# Reshaping an antibody interface against a response regulator domain

The target, a response regulatory domain-containing protein from Pseudomonadota: MRILLVDDDPFMLSMLADMLEDLGQLNVRSESDARQALLVLPQYRPDLLVCDLSMPEMDGIEFLRKAADSHFGGTVALLSGMDAGIRQAAETLARAHGLTLLGTIAKPATPAALAELLTQAAARRAG

The starting antibody Fv: VH: EVQLQESGPSLVKPSQTLSLTCSVTGVSITNKLLNWIRKFPGNKFEYMGYISNSGSTKYNPSLKSRISFTRDTSKNQFYLKLNSVTTEDTATYYCAIGPTPIWGAGTTVTVSS VL: DVVMTQSPVSLPVSLGDQASISCRSSQSLLRYFGQIYLHWFLQKPGQSPKLLIYKASNRASGVPDRFSGSGSGTDFTFKISRVEAEDLGVYFCFQTVQAPITFGGGTKLEIK

Predicted starting complex, target first:
């Protein structure tokens, strides 16, 4: 499974990558710039995209829209410190554009939540 | 086994530029968080800044525009340049990678006339 | 910036004693997926830092089990169950939750 992490905080990226490695995920790529991440999508073709909603140059909702416009076919999970209304808007946007949203995870999240997300992503690939 | 080793001059004159190299073996520096840290006499550590996984840089504001970091992923090395040094820049300089992080051995640099 | 406050500054012990060092952060380090990026290292004169404990409670490779770490949130403790002569030096806590990486002031472990 190829995983792309998108978060403008490189310490967050480093920690997420570390946690994913501990959970047995070896194909992890990190991008701290949302525009660069959009360029990477068609080349890396991730099975799972993990994206922070709170990015300064391009918020996660705008990022998801642009990913959908480039026909990203993988699954998406969102990391957010934002309220339920913003999570609902992101879910609605993802469905409207045909993205498979596995869920949104409030920061901080548990290793168990991340492991469950990986299980759901693996099930969707097989299905 | 992952190993980091700093290299560069041990003595630099005031007003000169300090240049250090971190050589990494055992892991690729591509897509890793790359850090520079220094320790002053008296056991005081200062975080100098990072090169992000995407290659962008951020520096400690206390170093203003005197500092720059670059990397060469083909050589698996990253670099520190500190301009216009003074005796207050005398320290042991460390490179470090990742979130725990893995530290280099450190190199002591003395700034003296 | 996260301020790290470490105590005591100096910890005189006899060999074989238990040693305990405290580290407190100005804000919670309990973040990302329930992981705490608070670490402890030992520095001996003329040597590079030796990582002992990472992520609050995990011993680094090759570190004896007499070393342990605990704590959560803002309060952290490092312990040595039986101090040996090779354990003498200066112990530091530090956090890698966010930039800038910040360090405790150090605790010098020394013989009474």
């Amino acid at each position: 499974m190829r995983i792309l992490l998108v978060d403008d905080d490189p310490f967050m990226l480093s920690m997420l990558a570390d946690m994913l490695e501990d959970l047995g995920q070896l194909n992890v790529r990190s991008e701290s710039d949302a525009r660069q991440a959009l360029l990477v999508l068609p080349q890396y073709r991730p099975d799972l995209l993990v994206c922070d909603l709170s990015m300064p140059e391009m918020d996660g909702i705008e990022f998801l829209r642009k990913a959908a416009d480039s026909h990203f076919g993988g699954t998406v999970a969102l990391l957010s410190g934002m309220d339920a209304g913003i999570r609902q808007a992101a879910e609605t946007l993802a469905r409207a554009h045909g993205l498979t949203l596995l869920g949104t995870i409030a920061k901080p999240a548990t290793p168990a939540a991340l492991a469950e997300l990986l299980t759901q992503a693996a099930a969707r690939r097989a299905g | 086994e992952v190993q980091l080793q700093e290299s560069g001059p041990s003595l630099v004159k005031p007003s000169q530029t300090l240049s250090l190299t971190c050589s990494v073996t055992g892991v690729s520096i591509t897509n890793k968080l790359l850090n520079w840290i220094r320790k002053f006499p008296g056991n005081k550590f200062e975080y100098m800044g990072y090169i992000s996984n995407s290659g962008s840089t951020k520096y400690n504001p206390s170093l203003k525009s005197r500092i720059s970091f670059t990397r060469d992923t083909s050589k698996n090395q990253f670099y520190l340049k500190l301009n216009s040094v003074t005796t207050e820049d005398t320290a042991t300089y460390y490179c470090a990678i990742g979130p725990t992080p893995i530290w280099g051995a450190g190199t002591t640099v003395t700034v003296s006339s | 910036d996260v301020v790290m406050t470490q105590s005591p500054v100096s910890l005189p012990v006899s060999l074989g004693d238990q040693a305990s060092i405290s580290c407190r952060s100005s804000q919670s380090l309990l973040r990302y997926f329930g992981q705490i990026y608070l670490h402890w290292f030992l520095q001996k004169p003329g040597q590079s830092p030796k990582l002992l404990i990472y992520k609050a409670s995990n011993r680094a490779s090759g570190v004896p089990d007499r070393f342990s770490g605990s704590g959560s949130g803002t309060d952290f403790t490092f312990k040595i169950s039986r101090v040996e002569a090779e354990d003498l030096g200066v112990y530091f806590c530090f956090q890698t939750v966010q930039a800038p990486i910040t360090f405790g002031g150090g605790t010098k472990l020394e013989i009474k």

The site centers on a target helix bearing the nonpolar P10, F11, M12, M15 and M19 and the acidic D18. It is flanked by a strand leading to S32 and a loop around A109. Antibody residues carry H: (heavy chain) or L: (light chain), target residues have no prefix, and numbering is sequential along each chain.

All structures and binding outcomes here are computed, and none has been checked by experiment. Each mutant is compared with the parent, the best design so far.

## L:V97->L

L:V97 in CDR-L3 only grazes F11 and M15. Does a longer side chain help?

Computed binding drops sharply, and the mutant has no reliable pose. Leucine may need more room than this position offers.

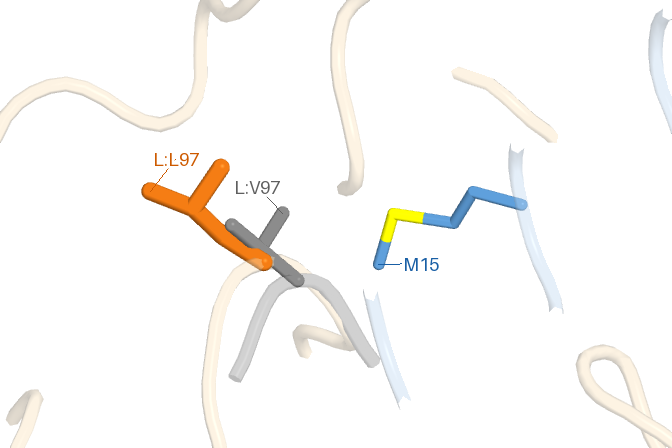
L:V97->L overlaid on the parent's pose near M15, with the old side chain gray, the new one orange and the target blue. These views use one predicted model apiece and draw its polar contacts as dashes; the text counts only contacts that most of the models share.

## H:S54->D

H:S54 in CDR-H2 hydrogen-bonds to S32. What does a negative charge do here?

It is predicted to improve binding, and this mutant becomes the parent. H:D54 bonds to both the side chain and backbone of S32, which may outweigh lying against the like-charged E31. The pose also shifts: H:N53 moves from S30 to S14, H:N31 bonds to S30, and H:K32 pairs with D18.

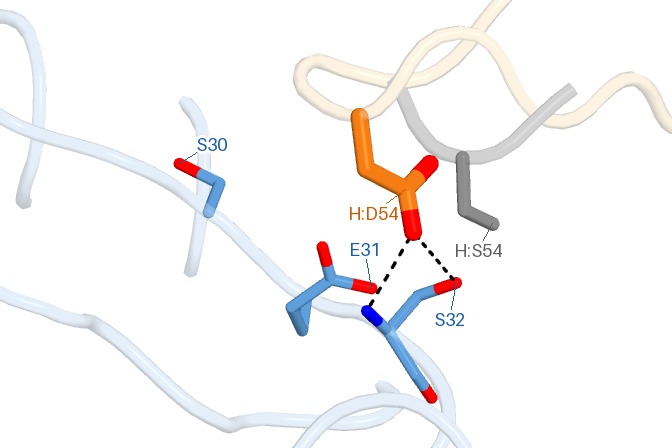
H:S54->D beside S30, E31 and S32.

## H:K32->R/H:D54->S/L:I101->V

H:K32 in CDR-H1 forms salt bridges with D18 and E21, H:D54 bonds to S32, and L:I101 in CDR-L3 touches F11. How does changing all three fare?

Predicted binding is far weaker, with no dependable pose. Undoing the aspartate probably contributes, but its share cannot be separated.

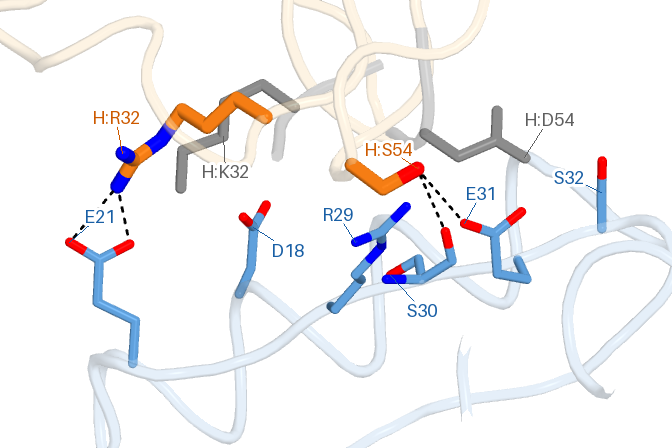
H:K32->R/H:D54->S with D18, E21, E31 and S32.

## H:K32->Y/H:S56->Y

H:K32 pairs with D18 and E21, while H:S56 in CDR-H2 bonds to S32. Can tyrosines take their places?

The pair is predicted to impair binding severely, leaving the new contacts uncertain. Tyrosine cannot form lysine's salt bridges, and a ring may crowd S32.

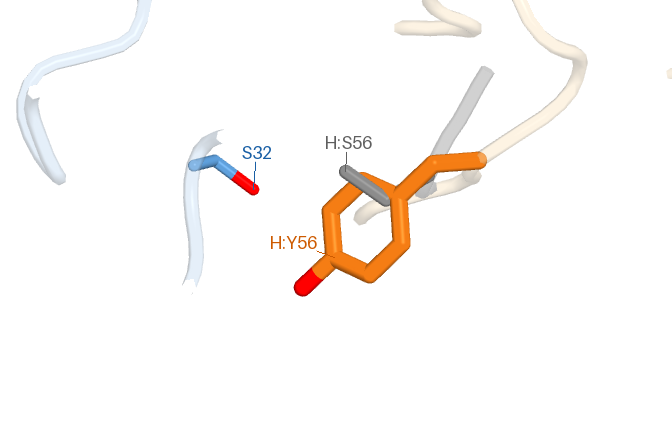
H:S56->Y overlaid on the parent's pose beside S32.

## H:Y50->E/H:N53->D/L:F33->E

In CDR-H2, H:Y50 rests on P10 and H:N53 on L13 and S14. L:F33 in CDR-L1 touches G81. Do acids suit these positions?

Computed binding goes down steeply, and no clear pose emerges. Burying charges against uncharged surfaces is a likely cost.

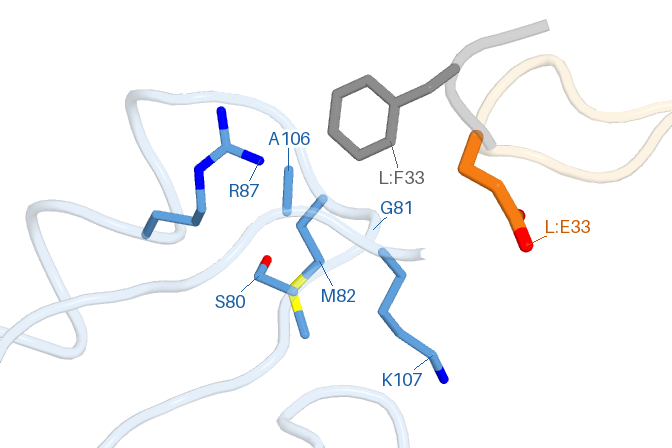
L:F33->E overlaid on the parent's pose near G81, R87 and K107.

## H:K32->R/L:F33->N

H:K32 reaches D18 and E21, and L:F33 lies against G81. What follows from arginine and asparagine?

The mutant is predicted to bind much less well and cannot be placed reliably. Arginine keeps the charge, so its shape or the loss of the phenyl ring may be responsible.

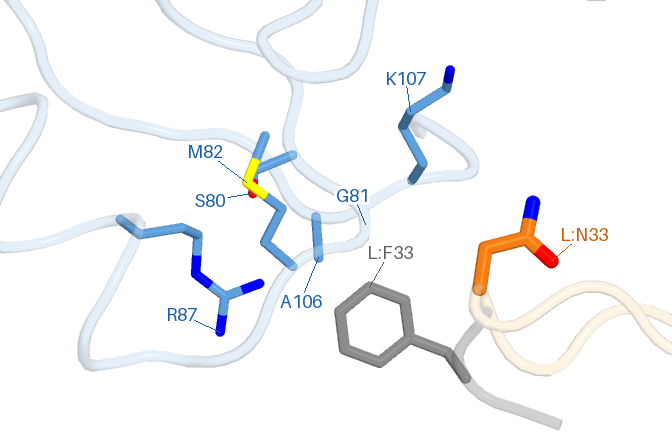
L:F33->N overlaid on the parent's pose near S80, G81 and M82.

## H:L33->W/H:P99->L

H:L33 in CDR-H1 contacts P10, F11 and S14, and H:P99 in CDR-H3 contacts F11, S14 and M15. What does extra bulk do?

It greatly lowers computed binding, and the pose is unresolved. Both positions already meet the helix, so larger residues may push it away.

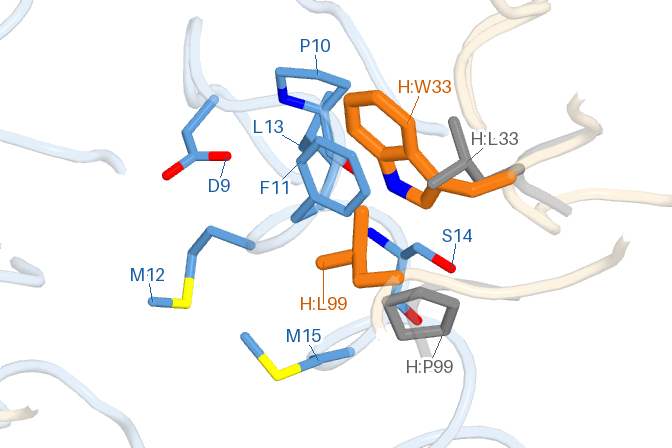
H:L33->W/H:P99->L overlaid on the parent's pose at P10, F11, S14 and M15.

## H:N31->L

H:N31 in CDR-H1 hydrogen-bonds to S30 and the V28 backbone. How does a nonpolar residue of similar size compare?

This substitution alone is predicted to impair binding strongly. No trustworthy pose remains, plausibly because leucine's side chain cannot hydrogen-bond to the strand.

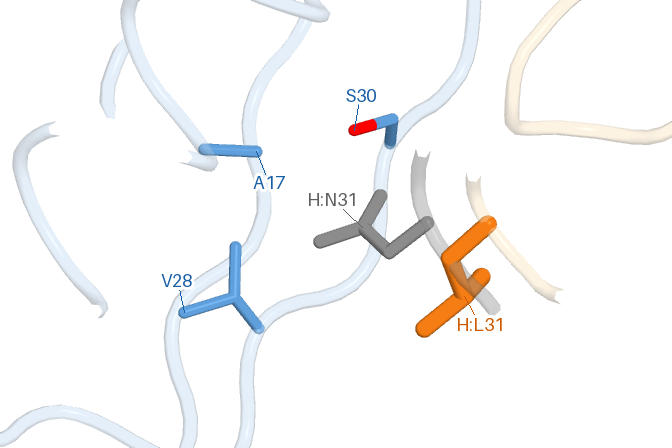
H:N31->L with A17, V28 and S30.

## L:Y37->F

L:Y37 in CDR-L1 has no consistent target contact in this parent. Does its hydroxyl matter?

Computed binding is essentially unchanged, and the parent stays. Phenylalanine makes no lasting contact either, which probably explains the tolerance in this pose.

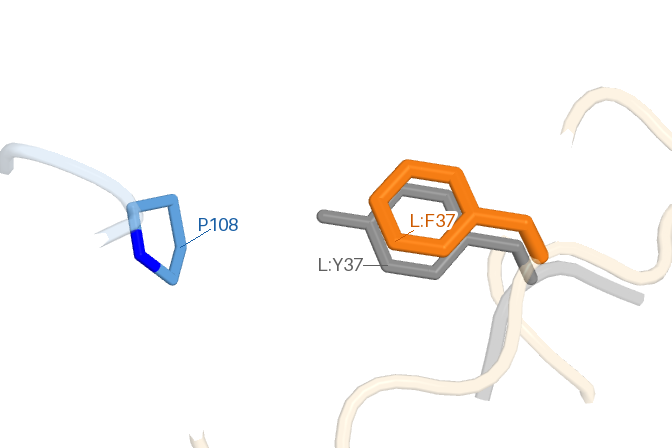
L:Y37->F with P108.

## H:Y50->F/H:N53->H/H:P99->M

H:Y50 touches P10, H:N53 touches L13 and S14, and H:P99 meets F11, S14 and M15. How do these substitutions along the helix fare?

Predicted binding falls a long way, without a settled pose. Losing proline could loosen CDR-H3, though either other substitution might be the cause.

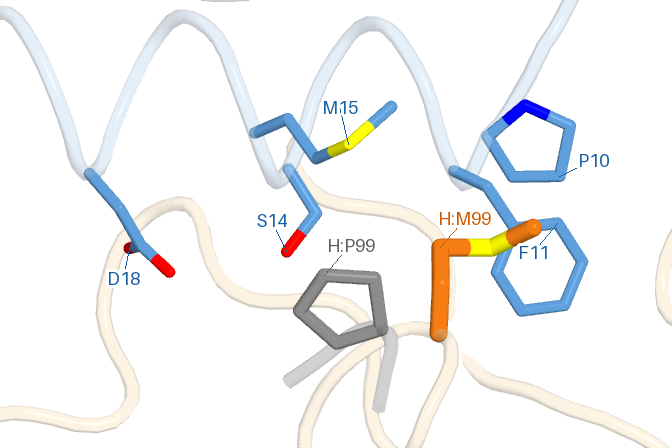
H:P99->M overlaid on the parent's pose near F11, S14 and M15.

## H:N53->Q/L:V97->T

H:N53 lies against L13 and S14, while L:V97 has no persistent contact. What do a longer amide and a small polar residue bring?

Computed binding goes up greatly, making this mutant the parent. H:Q53 hydrogen-bonds to the P10 backbone and contacts P10, L13 and S30, while L:T97 brushes F11 and M15. The pose shifts, settling H:N31 against R29 and S30 and breaking the H:K32 salt bridges. Glutamine's reach may explain the gain, but neither substitution is tested alone.

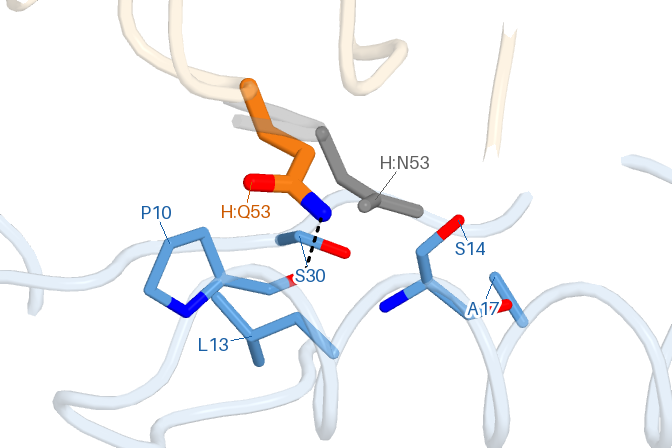
H:N53->Q among P10, L13, S14 and S30.

## H:Y50->F/L:Y32->R

H:Y50 covers P10 and F11, and L:Y32 in CDR-L1 lies on M12 and M15. What happens when both tyrosines change?

The result is a large loss of predicted binding and an uncertain pose. Arginine may suit the methionines poorly, or the H:Y50 hydroxyl may matter, since both mutants with H:F50 fare badly.

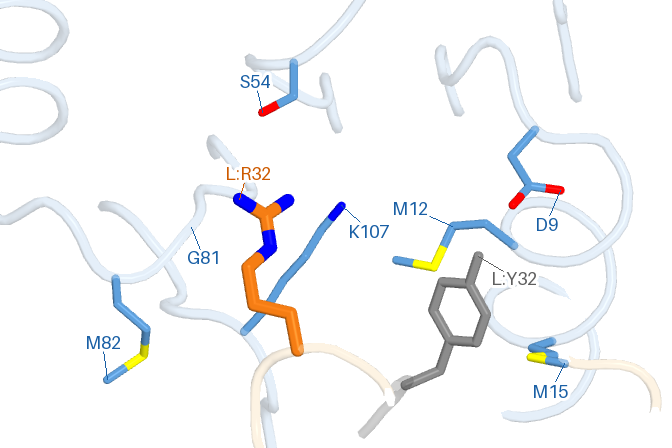
L:Y32->R overlaid on the parent's pose near D9, M12, M15 and K107.

## H:L33->M/L:R31->I/L:Y37->G

H:L33 meets P10, F11 and S14. In CDR-L1, L:R31 forms a salt bridge with D9, and L:Y37 now touches M15. How does the interface respond?

Computed binding plunges, and the new contacts cannot be assigned. Glycine removes a ring from M15 and adds flexibility, one plausible cause among the three substitutions.

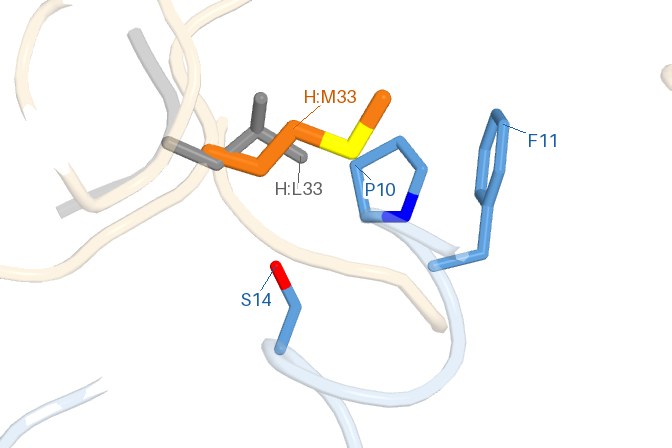
H:L33->M with P10, F11 and S14.

## L:R31->Y/L:F33->I/L:A99->Q

L:R31 pairs with D9, L:F33 contacts M12, L16, M19, L79 and A109, and L:A99 in CDR-L3 touches F11. What does this light-chain combination do?

It is predicted to improve binding and becomes the parent. L:Y31 gives up the salt bridge and skims K107 and P108, L:I33 sits among M12, M15, L16 and M19, and L:Q99 still meets F11. Elsewhere, L:Y32 gains a backbone-to-backbone hydrogen bond with A109, L:Q35 reaches M19, and H:P99 reaches D18. A better-seated CDR-L1 may be the reason, though credit belongs to the whole set.

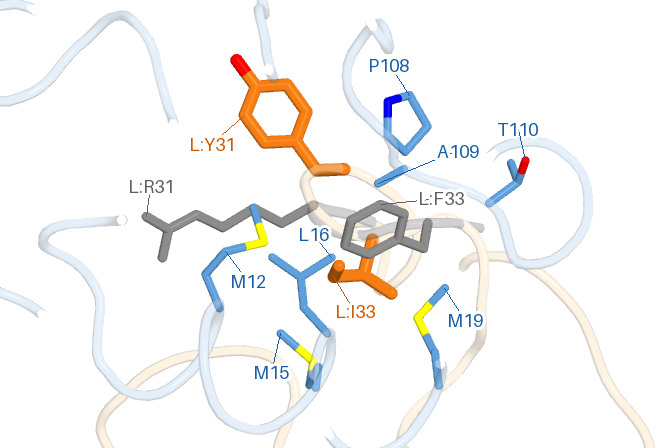
L:R31->Y/L:F33->I with M12, M15, L16, M19 and P108.

## H:Q53->Y

H:Q53 bonds to the P10 backbone and contacts P10, L13 and S30. Is an aromatic ring a good fit?

Tyrosine is predicted to impair binding greatly. Yet it keeps those contacts and adds a bond to the S14 backbone, while L:Y32 gains one to K107. The contacts do not explain the loss.

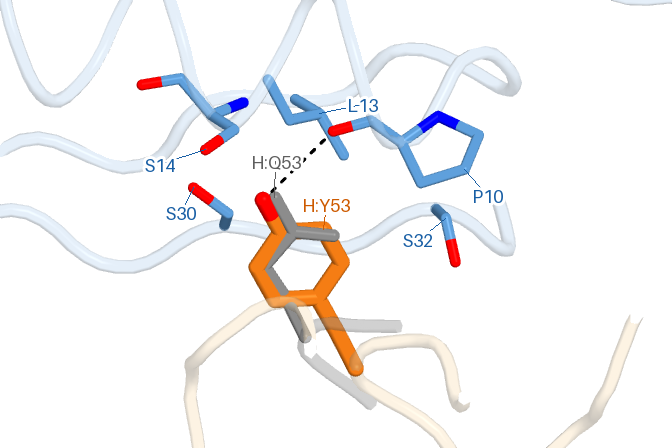
H:Q53->Y among P10, L13, S14 and S30.

## H:D54->E

H:D54 bonds to S32 and sits near the acidic E31. Does lengthening it make a difference?

Computed binding holds about level, so the parent is kept. Glutamate retains the S32 bond and avoids E31, suggesting that the nearby like charge costs little.

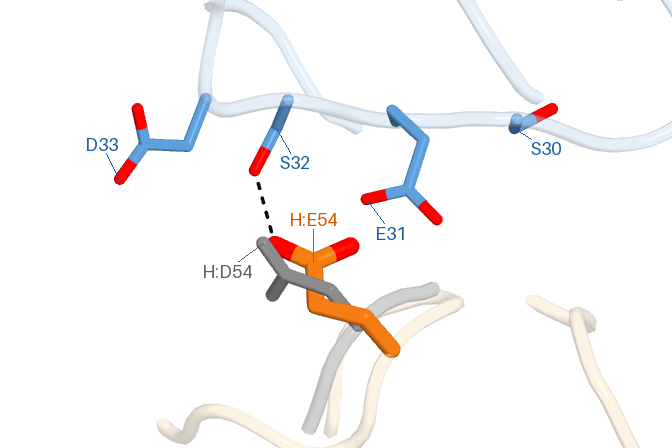
H:D54->E beside E31, S32 and D33.

## What this target wants from a binder

The best design carries H:N53->Q/H:S54->D/L:R31->Y/L:F33->I/L:V97->T/L:A99->Q and is predicted to bind far better than the start, with a confidently modelled interface.

Its sequence: VH: EVQLQESGPSLVKPSQTLSLTCSVTGVSITNKLLNWIRKFPGNKFEYMGYISQDGSTKYNPSLKSRISFTRDTSKNQFYLKLNSVTTEDTATYYCAIGPTPIWGAGTTVTVSS VL: DVVMTQSPVSLPVSLGDQASISCRSSQSLLYYIGQIYLHWFLQKPGQSPKLLIYKASNRASGVPDRFSGSGSGTDFTFKISRVEAEDLGVYFCFQTTQQPITFGGGTKLEIK

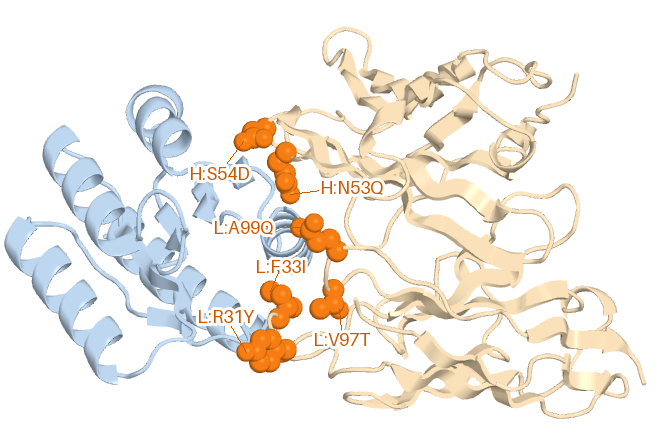
The final complex, with the target pale blue, the binder pale orange and side chains that differ from the start as orange spheres.

The predictions favor close, largely nonpolar packing along the helix. H:L33 and H:Y50 cover P10 and F11, with H:Y47, L:Q99 and L:I101 also surrounding F11. H:P99, L:Y37 and L:T97 meet M15, and the aliphatic L:I33 occupies the methionine-rich patch.

Around this core, they favor well-placed polar groups: asparagine at H:31 for the strand, glutamine at H:53 for the P10 backbone, and either acid at H:54 for S32. The CDR-L1 backbone bonds to A109, and the positive L:K55 pairs with D18 and D22. The salt bridges from H:K32 and L:R31 appear dispensable.

They disfavor leucine at H:31 or L:97 and tyrosine at H:53, each tested alone. Combined substitutions also caution, less specifically, against adding bulk at H:33 and H:99 or replacing interface aromatics with charged residues.